The surface covered by the binder was made mostly of beta strands, with aromatic and aliphatic side chains lying beside a few charged ones. It belonged to a Calx-beta domain-containing protein from Flavobacteriales, and the binder was a 64-residue minibinder.

Target sequence: MFNEYAIKVENKKHLKVKTINVNIVTFEVKGSATLIFDIQNASNGFPDDKKSLTNETLKLTINKNDIKNNKVSLDISDKNIWTNEDFFVLVRVEESLNGKLYFGGNIFAFSKNTYYRNYFGEWKKYSTGEPSINVDVQIEK

Starting binder: LRIDLTIPGKEIVDVEIDRDDDDPNKLRITVEYDDGFVLIIIIIYTPDGIIVIIIPAFKADAPN

This is the structural model for those sequences.
């Protein structure tokens, strides 16, 4: 069972990651759920845990009331995460999840920017579709 | 009503059928596949026919 997704963001500019956005179409969870994010530079076209750009674990604890229009967001502007190369936005759910949580997305993506793995296992390309996991960025020239 | 849930290269690992508590004409079928893909199928029976809504989704699974 694969339990972590990564979305590749192609980049050649100096940018700061401001916000991580996730669409959730099903939240049938008892209590709350905690999403865990990471941002990593690429190695050989894949995420690399040794190239994490975060100094701390990025967490978002949500309950049903936090989801507005099938969306939740984590503002990480204050973490000062800068990069000038391709990077990945990783998402997994904390082990305490009690119930069902489904990300939204589409099956029409031909960009092949989605990757998946078991927790800290090897990454594989995910050809089925594209979970709606994205970032807002600030670009500097 | 017959809906083919087979997707080449994937195995179905769970099927759940839920009837809306307030609307007996509204049915939700949730199909999980072995790669984390999910189909959410909403079937609404109306006097004028059947409405079928298909929503793709992606499972957020906990580590084992």
């Amino acid at each position: 069972m694969f339990n972590e997704y990564a979305i590749k963001v192609e980049n050649k500019k100096h940018l700061k990651v401001k916000t991580i956005n996730v669409n959730i179409v099903t939240f049938e969870v008892k209590g709350s759920a905690t999403l865990i994010f990471d941002i990593q530079n690429a190695s050989n076209g894949f995420p690399d845990d040794k190239k994490s750009l975060t100094n701390e674990t990025l967490k978002l604890t949500i309950n049903k009331n936090d989801i507005k229009n099938n969306k939740v967001s984590l503002d990480i502007s204050d973490k000062n995460i800068w990069t000038n190369e391709d990077f990945f936005v990783l998402v997994r759910v904390e082990e305490s999840l009690n119930g069902k949580l489904y990300f939204g997305g589409n099956i029409f993506a031909f960009s092949k920017n989605t990757y998946y793995r078991n927790y800290f296992g090897e990454w594989k390309k995910y050809s089925t579709g594209e979970p709606s996991i994205n970032v807002d960025v600030q670009i500097e020239k | 009503l017959r809906i083919d849930l087979t997707i080449p290269g994937k195995e179905i690992v769970d099927v759940e059928i839920d009837r809306d508590d307030d609307d007996p004409n509204k049915l939700r079928i949730t199909v999980e596949y072995d790669d984390g893909f999910v189909l959410i199928i909403i079937i609404i029976y109306t006097p004028d026919g059947i409405i079928v809504i298909i929503i793709p989704a992606f499972k957020a699974d906990a580590p084992n």

All structures and binding effects here came from computation, not experiment.

At the start, the binder's fourth strand paired with a target strand, its F58 and A60 making backbone hydrogen bonds to target F103 and L101. Its other strands and loops reached target E28, K100, Y102, I107, Y126 and T128. Each variant was made from, and compared with, the best design so far, called the parent.

The first variant combined D14T, D35T, F58Y and D61N, and I'd call it a predicted loser for binding. Binder F58 had nestled among target Y5, F103, G104, G105, Y126 and G129 through P131. Tyrosine kept most of these contacts and hydrogen-bonded to the backbone of target E130, but left G129. Binder loop residue 35 lost its hydrogen bond to target T128, N61 reached target L97 and G99, and position 14 stayed out of contact. No single mutation could be blamed.

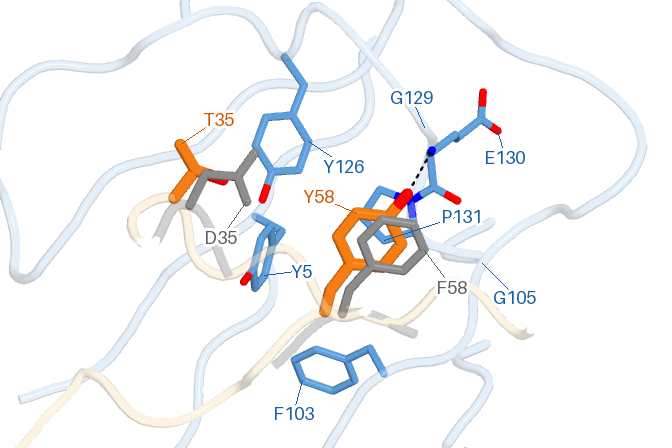
Binder mutations F58Y and D35T near target Y5, F103, Y126 and E130, with old side chains gray, new ones orange and target residues blue. Only one of the repeated predictions is pictured each time, with dashes for its possible hydrogen bonds; the text follows the consensus of the predictions, so the two can differ.

With F58G, predicted binding came out far weaker than for the parent, and the binder could no longer be placed reliably on the target. Glycine removes the whole ring and loosens the backbone, so the phenylalanine had probably served as an anchor.

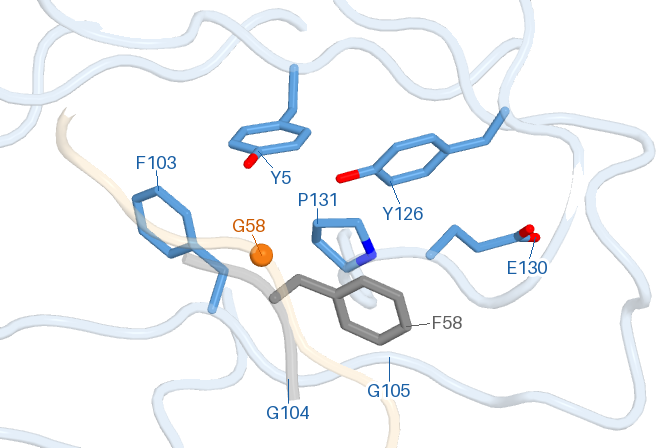
Binder F58G with target Y5, F103, G104, G105, Y126 and P131.

Had F58L been adopted, the target would have been held more weakly, according to the prediction. Leucine preserved the backbone bond to target F103 and still touched Y5, Y126 and P131, but lost the rest of the ring's packing. A branched hydrophobic side chain apparently could not replace a flat ring lying against the target's glycines.

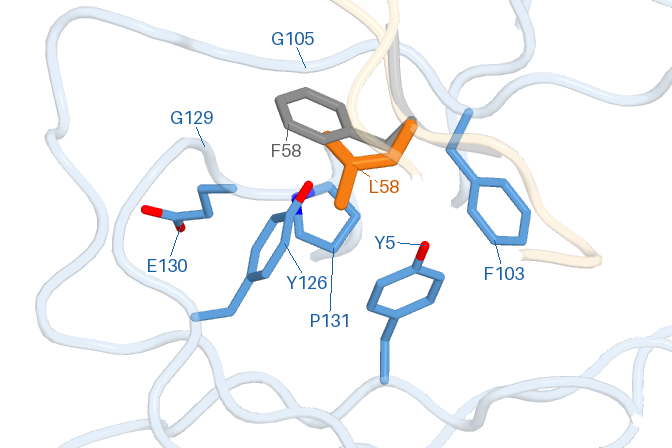
Binder F58L with target Y5, F103, G105, Y126 and P131.

Relative to the parent, D61Y made the modelled interaction stronger. The aspartate, in the binder's fourth strand, had only grazed the target. Tyrosine packed against target M1, F2, V93 and L97, and its backbone hydrogen-bonded to L101. This nonpolar patch likely suited a large ring better than a small charged group, which is costly to remove from water. This variant became the parent.

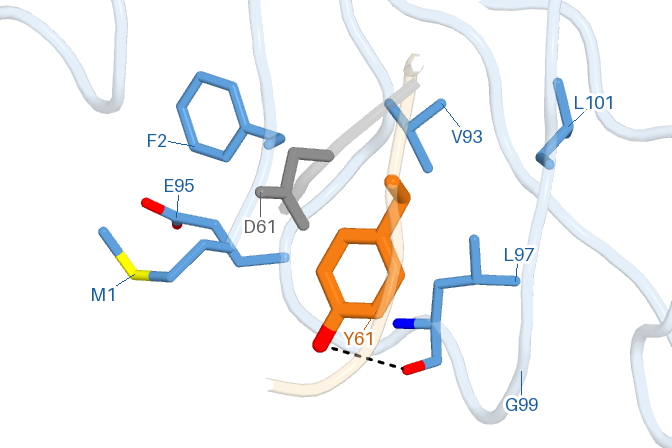
Binder D61Y with target M1, F2, V93, L97 and L101.

A62E: essentially no change in predicted binding. One step further along the strand, glutamate kept alanine's backbone bond to target M1 and added a hydrogen bond to Y102. Binder K10 and T30 lost packing contacts, perhaps offsetting that gain, and the parent was retained.

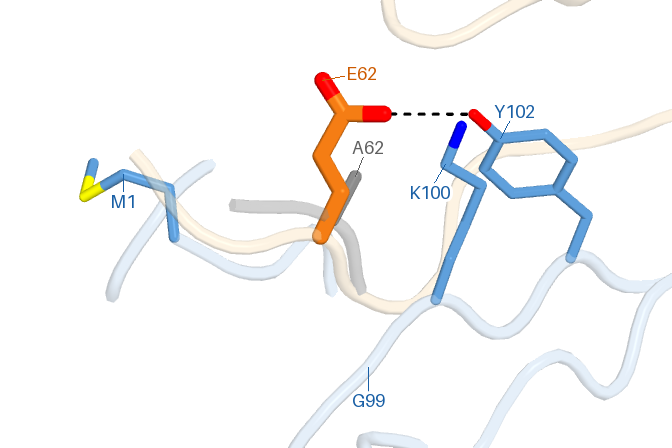
Binder A62E with target M1, G99, K100 and Y102.

Computed binding by the I55L variant resembled that of the parent. Neither side chain made lasting contact with the target from this fourth-strand position, so there was presumably little to gain or lose. The mutation was set aside.

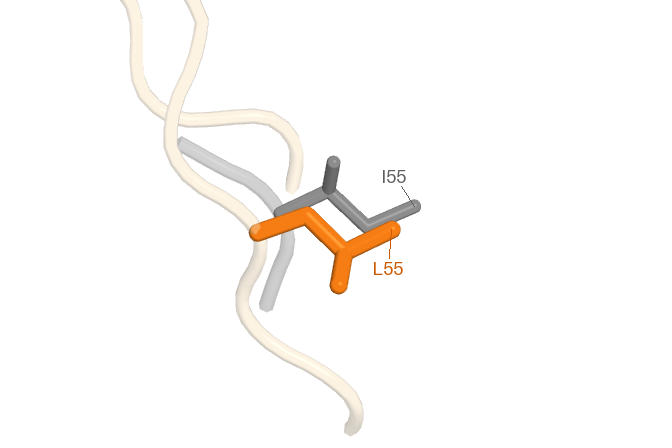
Binder I55L, with no target residue near enough to be drawn.

I'd call the combination of K10H, A60I, A62R and N64R a loser for predicted binding. Binder A60 had made backbone hydrogen bonds to target N3 and L101. Isoleucine touched target Y5, V93 and F103 but lost those bonds, and neighboring binder Y61 lost its own to L101. Extra bulk may have pried the strands apart, although A60I was never tested alone. Binder positions 10 and 64 also gave up packing on target T128 and M1, respectively, while R62 kept the backbone bond to M1.

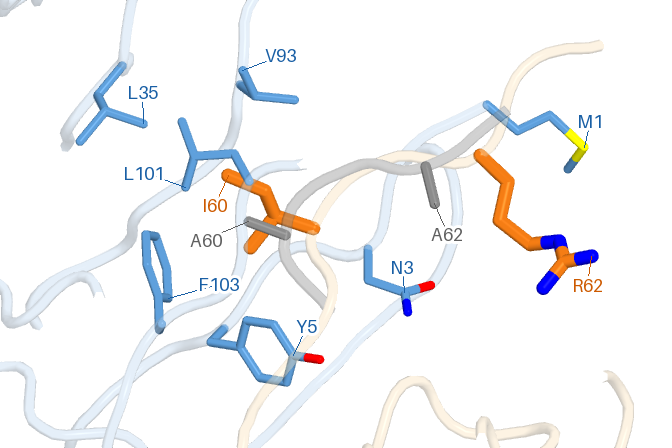
Binder A60I and A62R with target M1, N3, Y5, V93, L101 and F103.

With G36V, binding came out stronger than for the parent in the prediction. Glycine in this binder loop had scarcely reached the target, whereas valine rested against target Y5, Y116 and Y126. Nearby binder D34 and K10 also gained hydrogen bonds to target Y126. A compact hydrophobic side chain seemed to fill vacant space among the tyrosines. G36V joined D61Y in the parent.

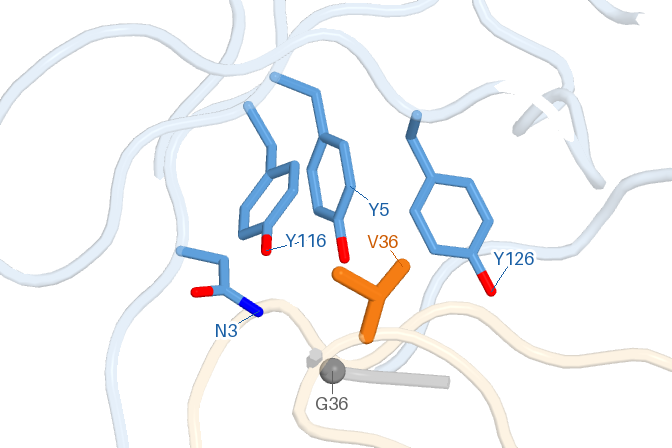
Binder G36V with target N3, Y5, Y116 and Y126.

Had F37Y, F58L, K59Q and Y61H been adopted together, the expected hold on the target would have been far weaker. Binder L58 again missed the target's glycines. Binder H61 retained packing on target L97 but lost F2, V93 and the backbone bond to L101. Binder residue 37 moved from target I107 to T128 and G129, and Q59 lost target M1 and N3. Weakening both aromatic sites, 58 and 61, plausibly contributed to the large drop.

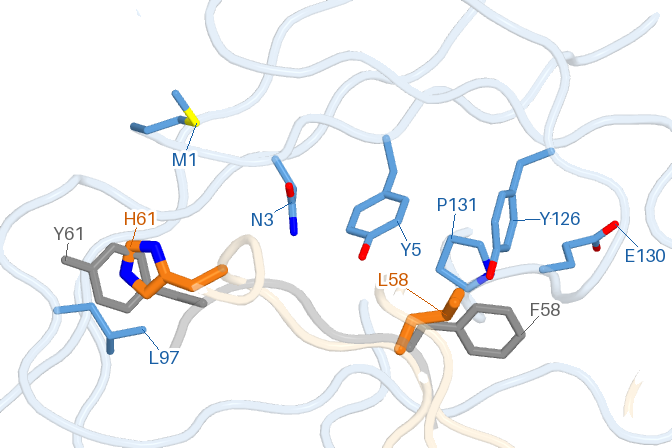
Binder F58L and Y61H with target N3, Y5, L97, Y126 and P131.

Relative to the parent, R28K, F37M, P56S and F58D made the predicted interaction far weaker. Binder R28 had formed a salt bridge with target E28, F37 had touched target I107, and P56 had only brushed the surface. No dependable arrangement emerged, so the new contacts were unknown. Putting a charge in place of the binder's F58 ring was a likely cause, though not an isolated one.

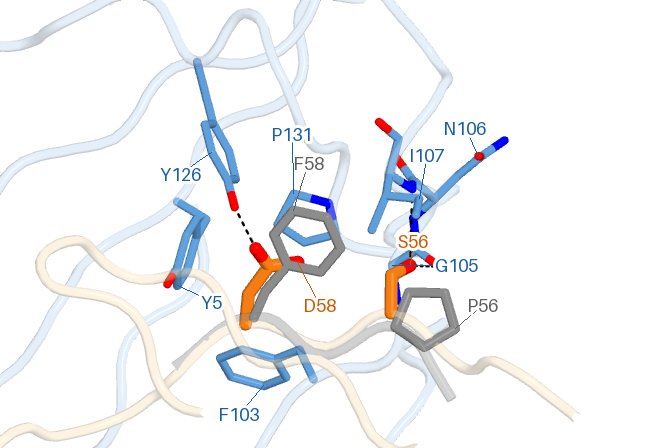
Binder F58D and P56S with target Y5, F103, G105, I107 and Y126.

D34K, D35L, A57V and F58N: a far worse binder by prediction. Again the complex could not be modelled with confidence. In the parent, the two loop aspartates had hydrogen-bonded to target Y126 and Y116, and A57 had touched target Y102. Changes there may have mattered, but the result also fitted the earlier losses on replacing binder F58.

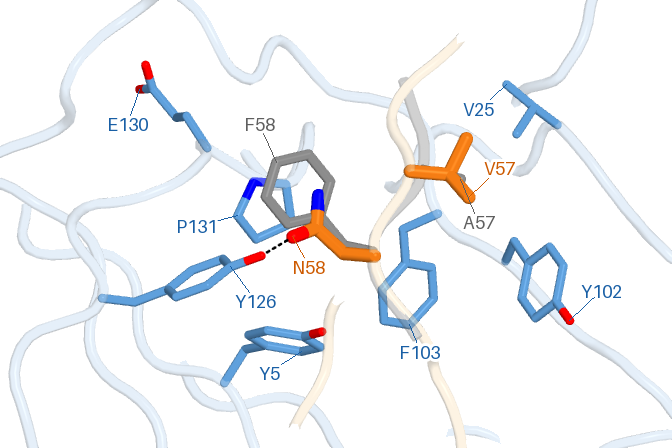
Binder F58N and A57V with target Y5, V25, Y102, F103 and Y126.

When A62E was tried on the parent that now carried V36, its predicted binding resembled that parent's. Glutamate retained alanine's contacts with target M1 and K100 and added packing and a hydrogen bond to Y102. Such a bond may do little more than replace one to water. The parent stayed unchanged.

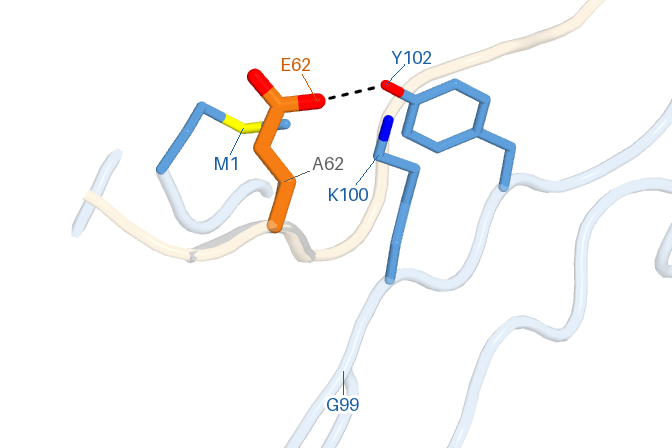
Binder A62E beside target M1, G99, K100 and Y102.

I'd call A57E a loser for modelled binding. Alanine in this fourth-strand position had touched target Y102, and glutamate additionally reached V25 and hydrogen-bonded to T26. However, binder K10 lost its hydrogen bonds to target Y126 and T128, and binder F58 slipped off target Y126. Accommodating the longer side chain may have shifted the binder away from more valuable contacts.

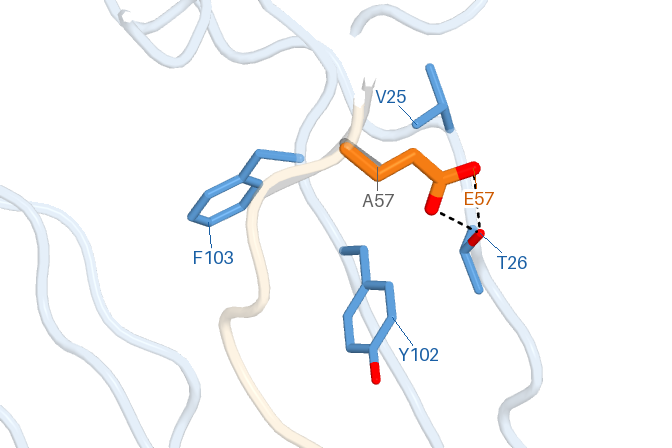
Binder A57E with target V25, T26, Y102 and F103.

With V36A, F37Y, F58M and K59L, computed binding came out far weaker than for the parent. Binder A36 and Y37 hardly met the target, and flexible M58, like leucine before it, missed the target's glycines. Binder L59 kept the backbone bonds to target N3 and Y5 but lost M1. The damage probably reflected thinner packing at several sites.

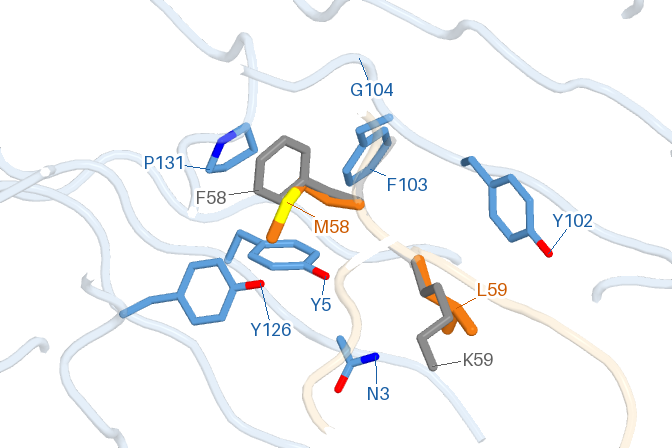
Binder F58M and K59L with target N3, Y5, Y102, F103 and Y126.

Once I40V, I54K, I55L and A62E were introduced, the target was predicted to be held more tightly. Binder E62 again bonded to target Y102, while V40 and L55 made only glancing contact and K54 none that lasted. Elsewhere, binder E16 regained a salt bridge to target K100, and binder F58 regained packing on target Y5. Since A62E and I55L had each been neutral alone, the contacts did not reveal which mutation helped. All four were carried forward.

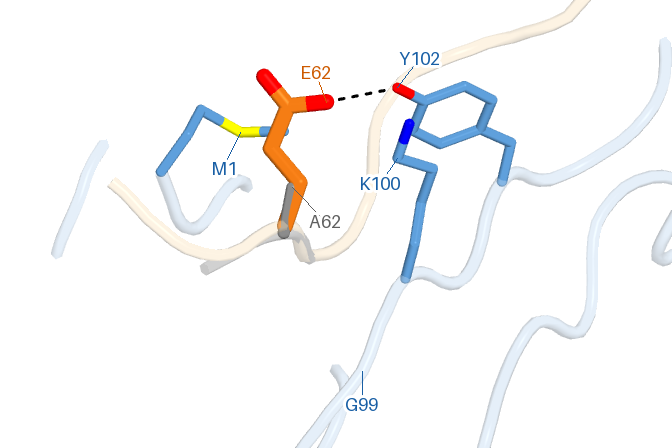
Binder A62E near target M1, G99, K100 and Y102.

Relative to that new parent, D18R, T30D, D48E and I53T made the computed interaction stronger. Binder position 18, in the first strand, went from no lasting contact to a salt bridge with target E28, despite lying near the like charge of K100. Binder position 30, in the second strand, went from grazing target Y102 to a salt bridge with K100. Binder residues 48 and 53 stayed off the interface. Better charge pairing was the likeliest explanation, though neither bridge was tested alone, and all four mutations were kept.

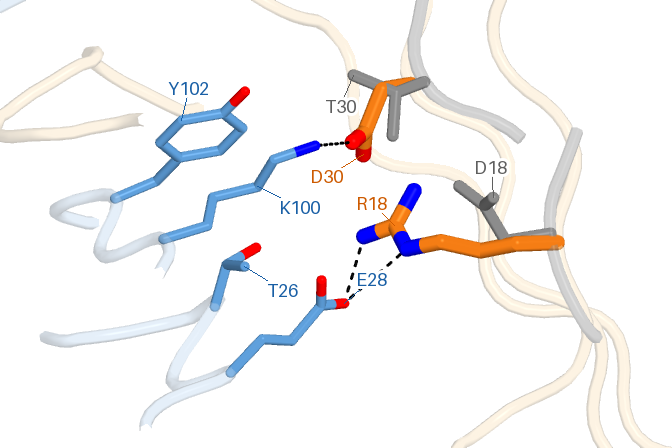
Binder D18R and T30D with target T26, E28, K100 and Y102.

This variant was the best overall, with a confidently modelled interface and far better predicted binding than the start. It carried D18R, T30D, G36V, I40V, D48E, I53T, I54K, I55L, D61Y and A62E.

Final binder: LRIDLTIPGKEIVDVEIRRDDDDPNKLRIDVEYDDVFVLVIIIIYTPEGIIVTKLPAFKAYEPN

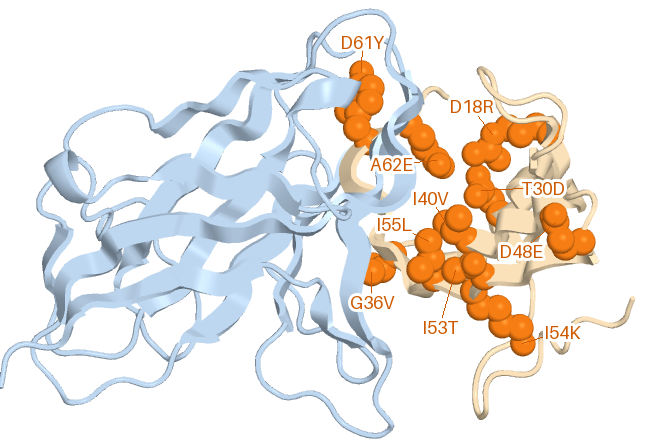
The whole final complex, with the target pale blue, the binder pale orange and side chains that differ from the start as orange spheres.

Taken together, the predictions favored a binder whose residues 58 to 62 paired through their backbone with the target, supported by well-fitted nonpolar side chains. These were phenylalanine at 58 against target G104, G105 and P131, tyrosine at 61 on target F2, V93 and L97, and valine at 36 among target Y5, Y116 and Y126. More tentatively, they favored alanine at binder position 60, and arginine at 18 with aspartate at 30 to complement target E28 and K100. Binder position 62 accepted alanine or glutamate about equally. The changes to avoid, by these predictions, were glutamate at 57 and, above all, replacement of F58, since every variant lacking that phenylalanine fared worse.